Target, a dinitrogenase iron-molybdenum cofactor biosynthesis domain-containing protein from Synergistota: MKKAAVALDGGVVSEHFGRTREFLFVTIEDGKETKRELLAPPGGEHVPGLFPNWVKSMGADTVVAGGMGAQAKNLFRSFGIEICTVPPMDAESAVKALLSGSLESVDKECDHGHGRTCGK

Starting antibody Fv, heavy chain (HC) and light chain (LC): VH: DVQLQESGPSLVKPSQTLSLTCSVTGDSVRFLIGSWIRKFPGNRLEYMGFVEDEDDTGYNPSLKSRISITRDTSKNQYYLDLNSVTTEDTATYYCANYFLDYWGQGTLVTVSA VL: DIVLTQSPATLSVTPGNSVSLSCRASQSVSKNLHWYQQKSHESPRLLIKYASKLDSGIPSRFSGSGSGTDFTLSINSVETEDFGMYFCQQSRGKFLTFGGGTKLEIK

In silico complex, binder last:
Amino acid sequence: MKKAAVALDGGVVSEHFGRTREFLFVTIEDGKETKRELLAPPGGEHVPGLFPNWVKSMGADTVVAGGMGAQAKNLFRSFGIEICTVPPMDAESAVKALLSGSLESVDKECDHGHGRTCGK
Amino acid sequence: DVQLQESGPSLVKPSQTLSLTCSVTGDSVRFLIGSWIRKFPGNRLEYMGFVEDEDDTGYNPSLKSRISITRDTSKNQYYLDLNSVTTEDTATYYCANYFLDYWGQGTLVTVSA
Amino acid sequence: DIVLTQSPATLSVTPGNSVSLSCRASQSVSKNLHWYQQKSHESPRLLIKYASKLDSGIPSRFSGSGSGTDFTLSINSVETEDFGMYFCQQSRGKFLTFGGGTKLEIK
């Protein structure tokens, strides 16, 4: 069983992780979605470490966002949570690509290679 | 398994600073958001504030000028300092993570002349 | 600040019976409402997160429901170990706040 956290702003993958208004948590079993929850993050205000810690506490293995700061990336790496950086796309397209194994991360820092498949 | 344990004085005089330590085992404070909560006589709980990465903090406005929450990553500890205490600060003090699913055992602090 | 009002303040019950505890928020907290149990001389224990999600290791006789401003914690067939204080807590507002608590006691 795997769980992905998809950062959303207005139904589209959020370009600004720290200002994300809603997260879609998708549970995946045998390559199929078995559960989803749309939840507001805690606190109402973003604080750099709060959202990564919250995503970890929700049991996510993968986080999907359009962009995030270095502090958030460092926390996710230290938690062992896969970061999937994607271009602007709607939530359902991101989920479908994740489920089919076709969602690819664009890592602008080039430390993890280009076009890496997310959610493996 | 994350475990938290409070330590510090059980008696503090009015106008002094209440200082408590939270010792953490099972994870590094670098990867946690540490919080302090207190329970007054009469069972009222009050969230006091938190400290996170790079020592960013958020404090309950009711405590704003009196509270300091800090951490020491080398000792794996969180600290609470509450200045200028009165008898109304008598409470059981807990450290916890931000999401309040890991709590210390609590330490009763009495403020009395 | 978001005020959480719990009712009743005290609830007396015979073991084996079922009970429901209420928590009302002064403004919507969506599903960001959590329930804790605190027994005498113990730390608070998380029971329910996000209105209805049972925390790991919590007996299935506990359940939660609600969204927005009205929330309920239910205990099906109360056991003697269930007596103590119950608190709701919200995480939607700027600062975390707790309800005033409900004392569950033996009838």
């Amino acid at each position: 069983m795997k769980k992905a956290a998809v950062a959303l702003d207005g139904g589209v993958v959020s370009e600004h992780f720290g200002r994300t208004r809603e997260f879609l948590f998708v549970t995946i079993e045998d390559g199929k979605e078995t559960k989803r929850e749309l939840l507001a993050p805690p606190g109402g205000e973003h604080v750099p470490g709060l959202f990564p810690n919250w995503v970890k506490s929700m049991g996510a293995d993968t986080v999907v966002a359009g962009g995030m700061g270095a502090q958030a990336k460092n926390l996710f790496r230290s938690f062992g949570i896969e970061i999937c950086t994607v271009p602007p796309m709607d939530a359902e397209s991101a989920v479908k690509a994740l489920l089919s194994g076709s969602l690819e991360s664009v890592d602008k820092e080039c430390d993890h290679g280009h076009g890496r498949t997310c959610g493996k | 398994d994350v475990q938290l344990q409070e330590s510090g004085p059980s008696l503090v005089k009015p106008s002094q600073t209440l200082s408590l330590t939270c010792s953490v085992t099972g994870d590094s404070v670098r990867f946690l958001i540490g919080s302090w909560i207190r329970k007054f006589p009469g069972n009222r709980l009050e969230y006091m504030g938190f400290v996170e990465d790079e020592d960013d903090t958020g404090y309950n406005p009711s405590l704003k000028s009196r509270i300091s929450i800090t951490r020491d990553t080398s000792k794996n500890q969180y600290y609470l300092d509450l200045n200028s205490v009165t008898t109304e600060d008598t409470a059981t003090y807990y450290c916890a993570n931000y999401f309040l699913d890991y709590w210390g055992q609590g330490t009763l602090v009495t403020v009395s002349a | 600040d978001i005020v959480l009002t719990q009712s009743p303040a005290t609830l007396s019950v015979t073991p084996g019976n079922s009970v429901s505890l209420s928590c009302r928020a002064s403004q919507s907290v969506s599903k960001n409402l959590h329930w804790y149990q605190q027994k005498s001389h113990e730390s608070p224990r998380l029971l329910i997160k996000y209105a209805s999600k049972l925390d790991s290791g919590i007996p299935s006789r506990f359940s939660g429901s609600g969204s927005g401003t009205d929330f309920t914690l239910s205990i099906n067939s109360v056991e003697t170990e269930d007596f103590g204080m119950y608190f709701c807590q919200q995480s939607r507002g700027k600062f975390l706040t707790f309800g005033g608590g409900t004392k569950l006691e033996i009838k």

The site centred on a target loop running from Ala40 to Gly49. A strand bearing Glu37 and Leu39 led into it, and a helix bearing Leu50, Asn53, Trp54 and Lys56 followed, with helical Leu75, Ser78 and Phe79 nearby. The LC met the strand and early loop, while the HC covered the loop's end and the helices.

All structures here were computed, and every verdict on binding came from a predicted interface score, not an experiment. Numbering is sequential along each chain, and residues without an HC or LC label are the target's. The starting Fv served as the first lead.

## Mutant 1: HC F50H, LC G93K

HC Phe50 lay against Val47, and LC Gly93 grazed Gly43 and Gly44. The mutant was inferior by the score and had no reliable pose. Histidine may have been too polar for the valine, or lysine too large beside the loop.

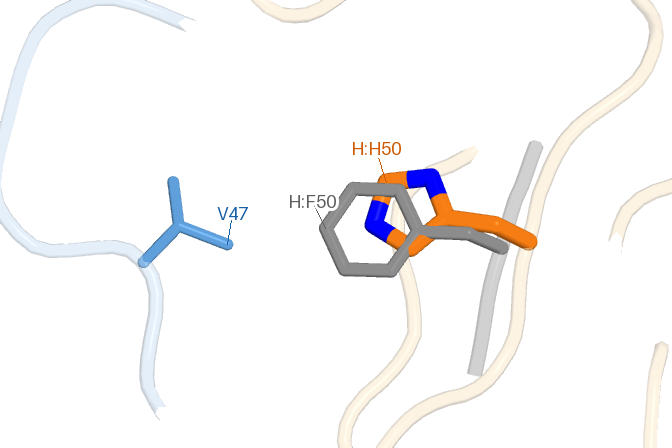
HC F50H beside Val47, with the old side chain gray, the new one orange and target residues blue. The close-ups each come from a single predicted structure, whose polar contacts are dashed; the description keeps to bonds found in a majority of the models.

## Mutant 2: LC S91Y, LC G93P

LC Ser91 made a backbone-to-backbone hydrogen bond with Gly43, next to the light contact from LC Gly93. Predicted binding was far weaker, and the placement uncertain. A bulky ring or a rigid proline could have disturbed the pairing of the two backbones.

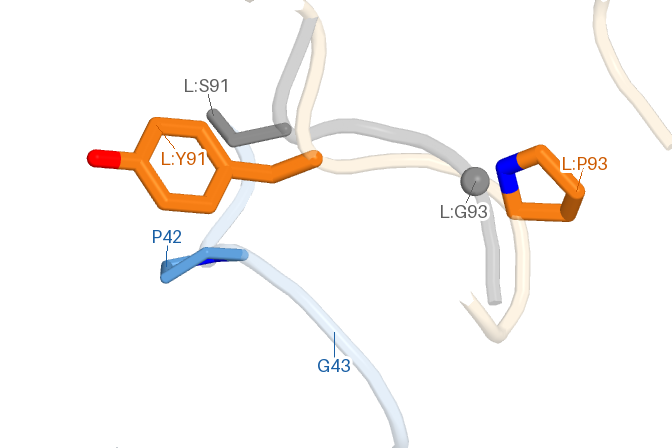
LC S91Y and G93P near Pro42 and Gly43.

## Mutant 3: LC N32R, LC K94R

LC Asn32 hydrogen-bonded to the Ala40 backbone, and LC Lys94 formed a salt bridge with Glu45. This pair was predicted to bind more weakly, with no trustworthy pose. K94R preserved the charge, so the likelier cause was a long arginine replacing the compact amide at LC 32.

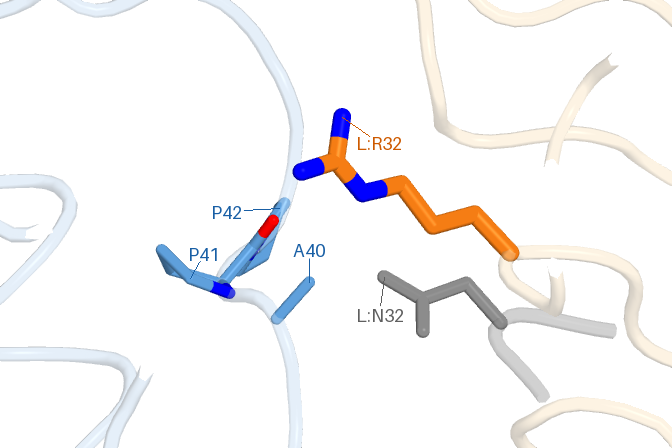
LC N32R near Ala40, Pro41 and Pro42.

## Mutant 4: HC F31W, HC E54Q

HC Phe31 rested on Ser78 and Phe79, while HC Glu54 had no lasting contact. The score hardly moved. HC Trp31 additionally reached Leu75 and HC Gln54 met Gln71, so this edge seemed to accept a larger ring without rewarding it.

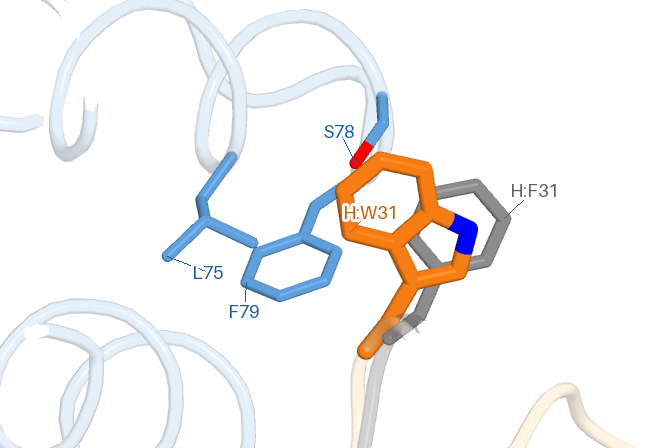
HC F31W against Leu75, Ser78 and Phe79.

## Mutant 5: HC D53V, LC G93E

HC Asp53 had no steady partner, and LC Gly93 only brushed the loop. The mutant was predicted to bind more tightly and became the current lead, carrying both edits forward.

HC Val53 packed against Pro48 and Gly49, whereas LC Glu93 merely grazed Gly43. HC Phe31 gained Leu75 and a backbone hydrogen bond to Asn53, and HC Glu54 reached Pro48, although HC Ile33 left Asn53 and LC Tyr50 left Met58. Trading an idle charge for a nonpolar contact plausibly helped, but neither edit was tested alone.

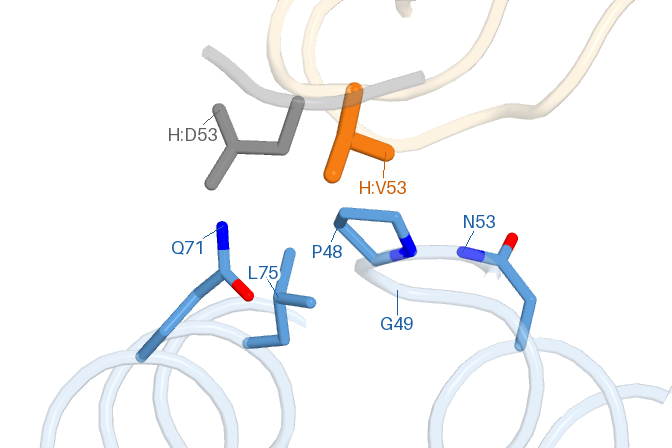
HC D53V with Pro48, Gly49, Asn53, Gln71 and Leu75.

## Mutant 6: HC E52D, HC Y98S

In the current lead, HC Glu52 touched Val47 and Pro48, and HC Tyr98 touched Leu50. Predicted binding was about level, so the lead stayed. HC Asp52 kept only Pro48 and HC Ser98 lost contact, while HC Ile33 picked up Gly49. The tyrosine ring appeared dispensable.

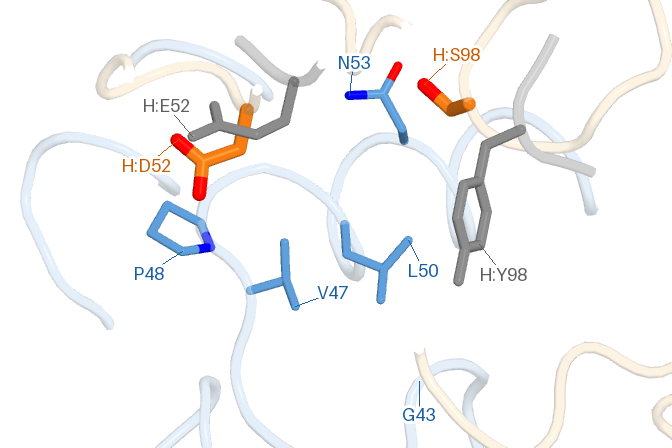
HC E52D and Y98S around Val47, Pro48 and Leu50.

## Mutant 7: HC E52M, HC F99Y

HC Glu52 bordered Val47 and Pro48, while HC Phe99 sat among Pro42, Leu50, Asn53, Trp54 and Ser57. By the score, this mutant was far inferior, and its pose was unresolved. An added hydroxyl may have fitted poorly in that largely nonpolar pocket, though the methionine could also have been responsible.

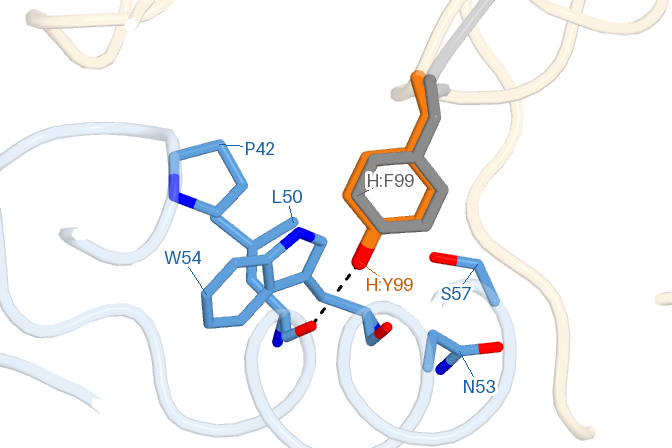
HC F99Y among Pro42, Leu50, Asn53, Trp54 and Ser57.

## Mutant 8: LC N32D, LC S91V

LC Asn32 and LC Ser91 held the loop's backbone at Ala40 and Gly43. Weaker binding was predicted. Neither replacement kept a steady contact, and LC Lys94 slipped off Gly43 and Val47, despite HC gains at Asn53 and Phe79. Aspartate lacks asparagine's hydrogen-bond donor, and branched valine may have displaced the neighbouring backbone.

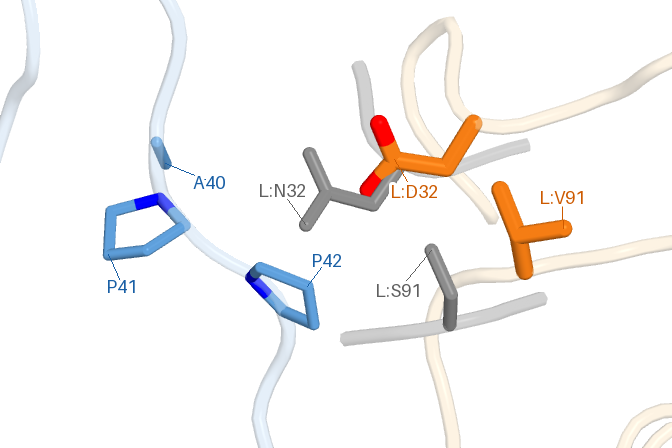
LC N32D and S91V near Ala40, Pro41 and Pro42.

## Mutant 9: HC F99W, LC K53T

HC Phe99 filled the pocket beside Trp54, and LC Lys53 formed a salt bridge with Glu37. The mutant was predicted to bind much more weakly. HC Trp99 kept the same neighbours, LC Thr53 scarcely reached Glu37, and LC Tyr50 regained Met58. The bridge was gone and the larger ring may have strained the pocket, but the contacts did not explain so large a drop.

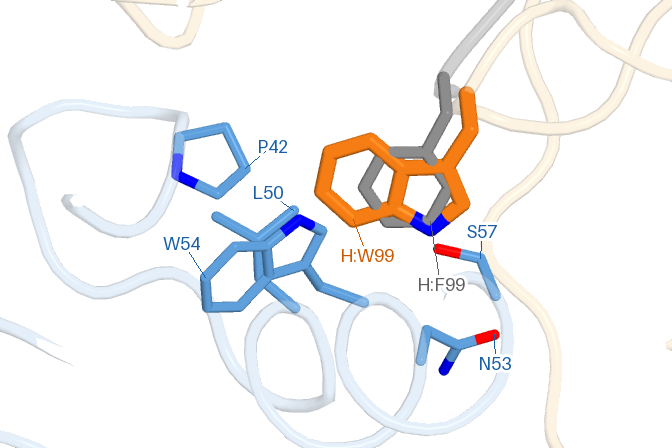
HC F99W with Pro42, Leu50, Asn53, Trp54 and Ser57.

## Mutant 10: HC I33L, HC Y98V

HC Ile33 and HC Tyr98 both leaned on Leu50. The result was far inferior to the current lead by the score. Both replacements still touched Leu50, and HC Leu33 added Gly49, but HC Val53 lost Pro48 and Gly49 and the salt bridge from HC Asp27 to Lys56 broke. Since HC 98 had tolerated serine, leucine's different branching was the stronger suspect.

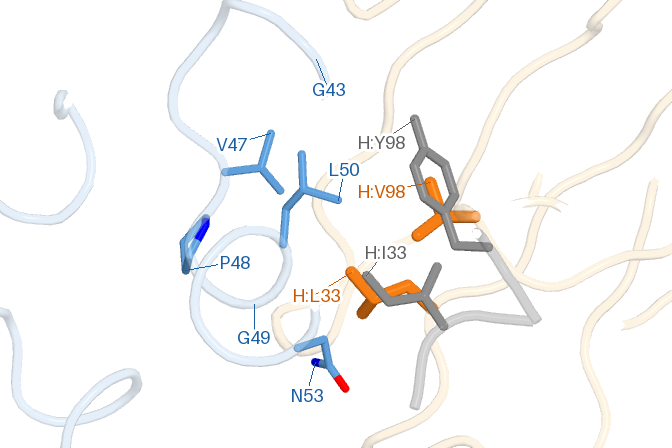
HC I33L and Y98V around Pro48, Gly49, Leu50 and Asn53.

## Mutant 11: HC D27L, HC Y98W

HC Asp27 paired with Lys56, and HC Tyr98 contacted Leu50. The prediction was essentially unchanged, and neither edit was kept. HC Leu27 found no partner, while HC Trp98 spread across Pro42, Gly43 and Leu50 and HC Phe99 lost Pro42 and Ser57. Either the salt bridge mattered little or the new packing offset the losses.

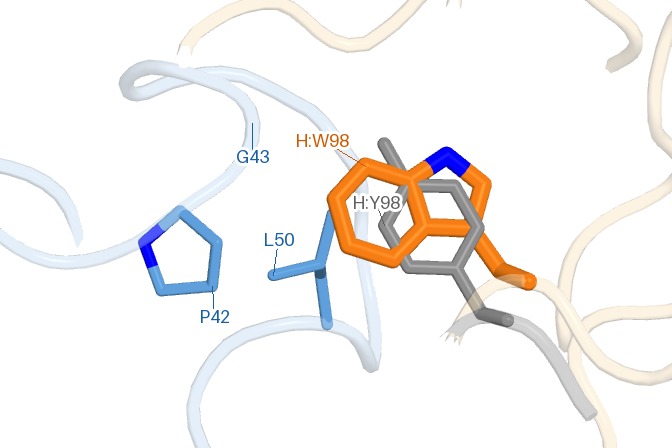
HC Y98W beside Pro42, Gly43 and Leu50.

## Mutant 12: HC L32G, LC K53I

HC Leu32 only skimmed Asn53 and Lys56, and LC Lys53 bridged to Glu37. Superior by the score, this mutant became the current lead with both edits.

LC Ile53 packed against Glu37, LC Tyr50 recovered Met58, and HC Gly32 still skimmed Asn53. The salt bridge was therefore not essential. Isoleucine may have covered the strand better than the smaller threonine had, or glycine may have relaxed the HC loop.

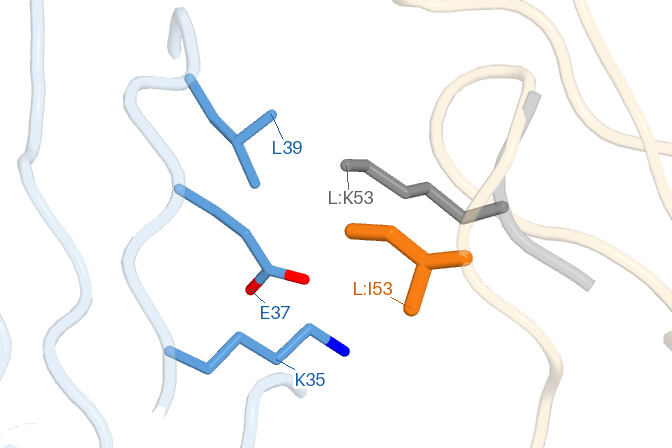
LC K53I near Lys35, Glu37 and Leu39.

## Mutant 13: HC V53L, HC Y98N

HC Val53 covered Pro48 and Gly49, and HC Tyr98 lay on Leu50. The score showed no clear change, leaving the lead in place. HC Leu53 moved to Gln71 and Leu75, and HC Asn98 hardly touched Leu50. HC Glu52 gained a hydrogen bond to the Gly49 backbone, but it and HC Glu54 both left Pro48. Gains and losses apparently balanced.

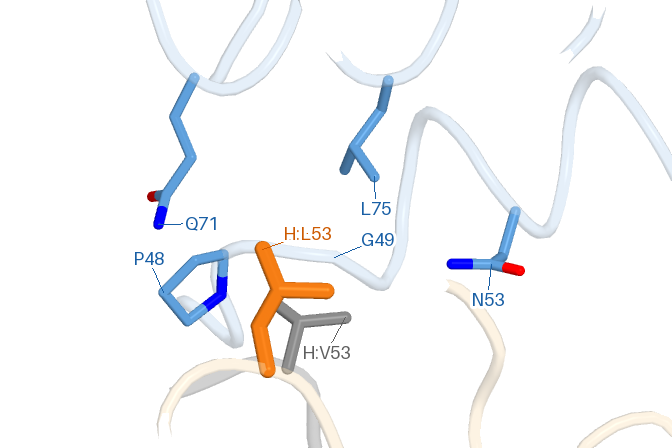
HC V53L with Pro48, Gly49, Gln71 and Leu75.

## Mutant 14: HC F31L, HC E52D

HC Phe31 touched Leu75, Ser78 and Phe79 and bonded to Asn53 through its backbone, while HC Glu52 lay against Val47 and Pro48. Tighter binding was predicted, and both edits entered the current lead.

The smaller side chains kept all those contacts. Elsewhere, LC Ile53 gained Leu39 and LC Lys94 lost Gly43. A closer fit was possible, but the contacts gave no clear reason, and neither edit could be credited alone.

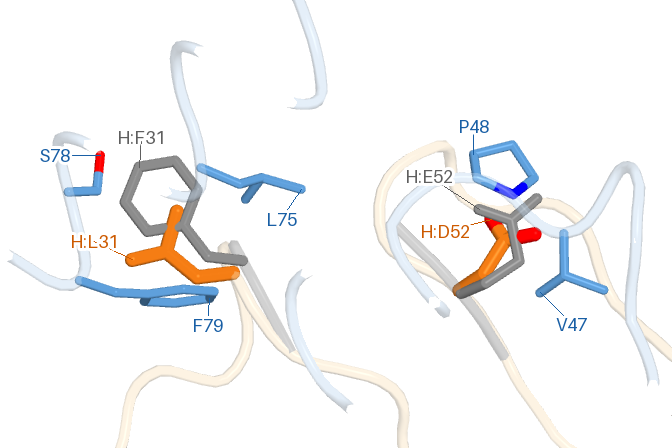
HC F31L and E52D with Val47, Pro48, Leu75, Ser78 and Phe79.

## Mutant 15: LC N32M, LC S91R

LC Asn32 hydrogen-bonded to the backbone of Ala40 and Pro41, while LC Ser91 touched Pro42 and paired with Gly43. The mutant proved far inferior by the score and yielded no dependable pose. Methionine could not replace the amide's bonds, and arginine probably crowded the loop.

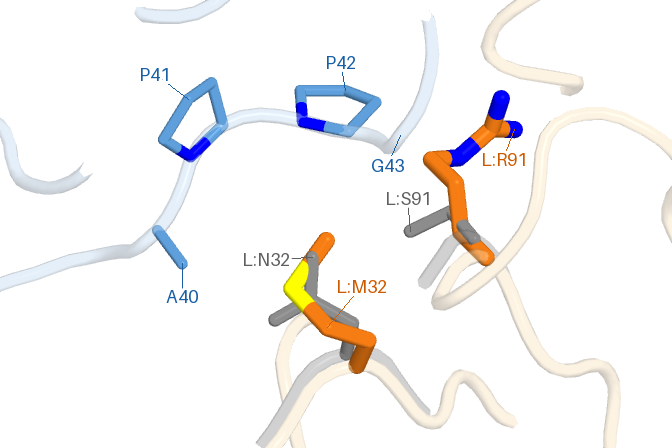
LC N32M and S91R, overlaid on the lead's pose, near Ala40, Pro41, Pro42 and Gly43.

## The best design and what the target wants

Mutant 14 was best overall, with a confidently modelled interface and much tighter predicted binding than the start. It carried HC F31L, L32G, E52D and D53V, plus LC K53I and G93E.

Final sequence: VH: DVQLQESGPSLVKPSQTLSLTCSVTGDSVRLGIGSWIRKFPGNRLEYMGFVDVEDDTGYNPSLKSRISITRDTSKNQYYLDLNSVTTEDTATYYCANYFLDYWGQGTLVTVSA VL: DIVLTQSPATLSVTPGNSVSLSCRASQSVSKNLHWYQQKSHESPRLLIKYASILDSGIPSRFSGSGSGTDFTLSINSVETEDFGMYFCQQSREKFLTFGGGTKLEIK

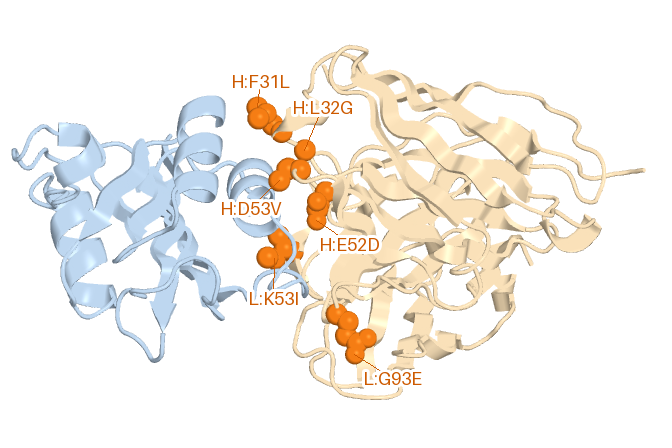
The whole final complex, with the target pale blue, the binder pale orange and side chains changed from the start as orange spheres.

The predictions favored small polar residues against the backbone from Ala40 to Gly43: LC Asn32 and LC Ser91. They also favored retaining the nonpolar core of HC Phe99 beside Trp54, HC Ile33 on Leu50 and HC Phe50 on Val47. Every mutant altering one of these positions lost ground, although each carried two edits. LC Tyr50, on Leu39 and Trp54, was never varied.

Around that core, the predictions favored medium aliphatic side chains: HC Val53 on Pro48 and Gly49, HC Leu31 on Leu75 and Phe79, and LC Ile53 on the strand. A short acid suited HC 52, HC 98 was fairly permissive, and the salt bridges to Glu37 and Lys56 appeared replaceable. The changes to avoid were bulk or charge at LC 32 and LC 91, lysine or proline at LC 93, and enlargement of the ring at HC 99.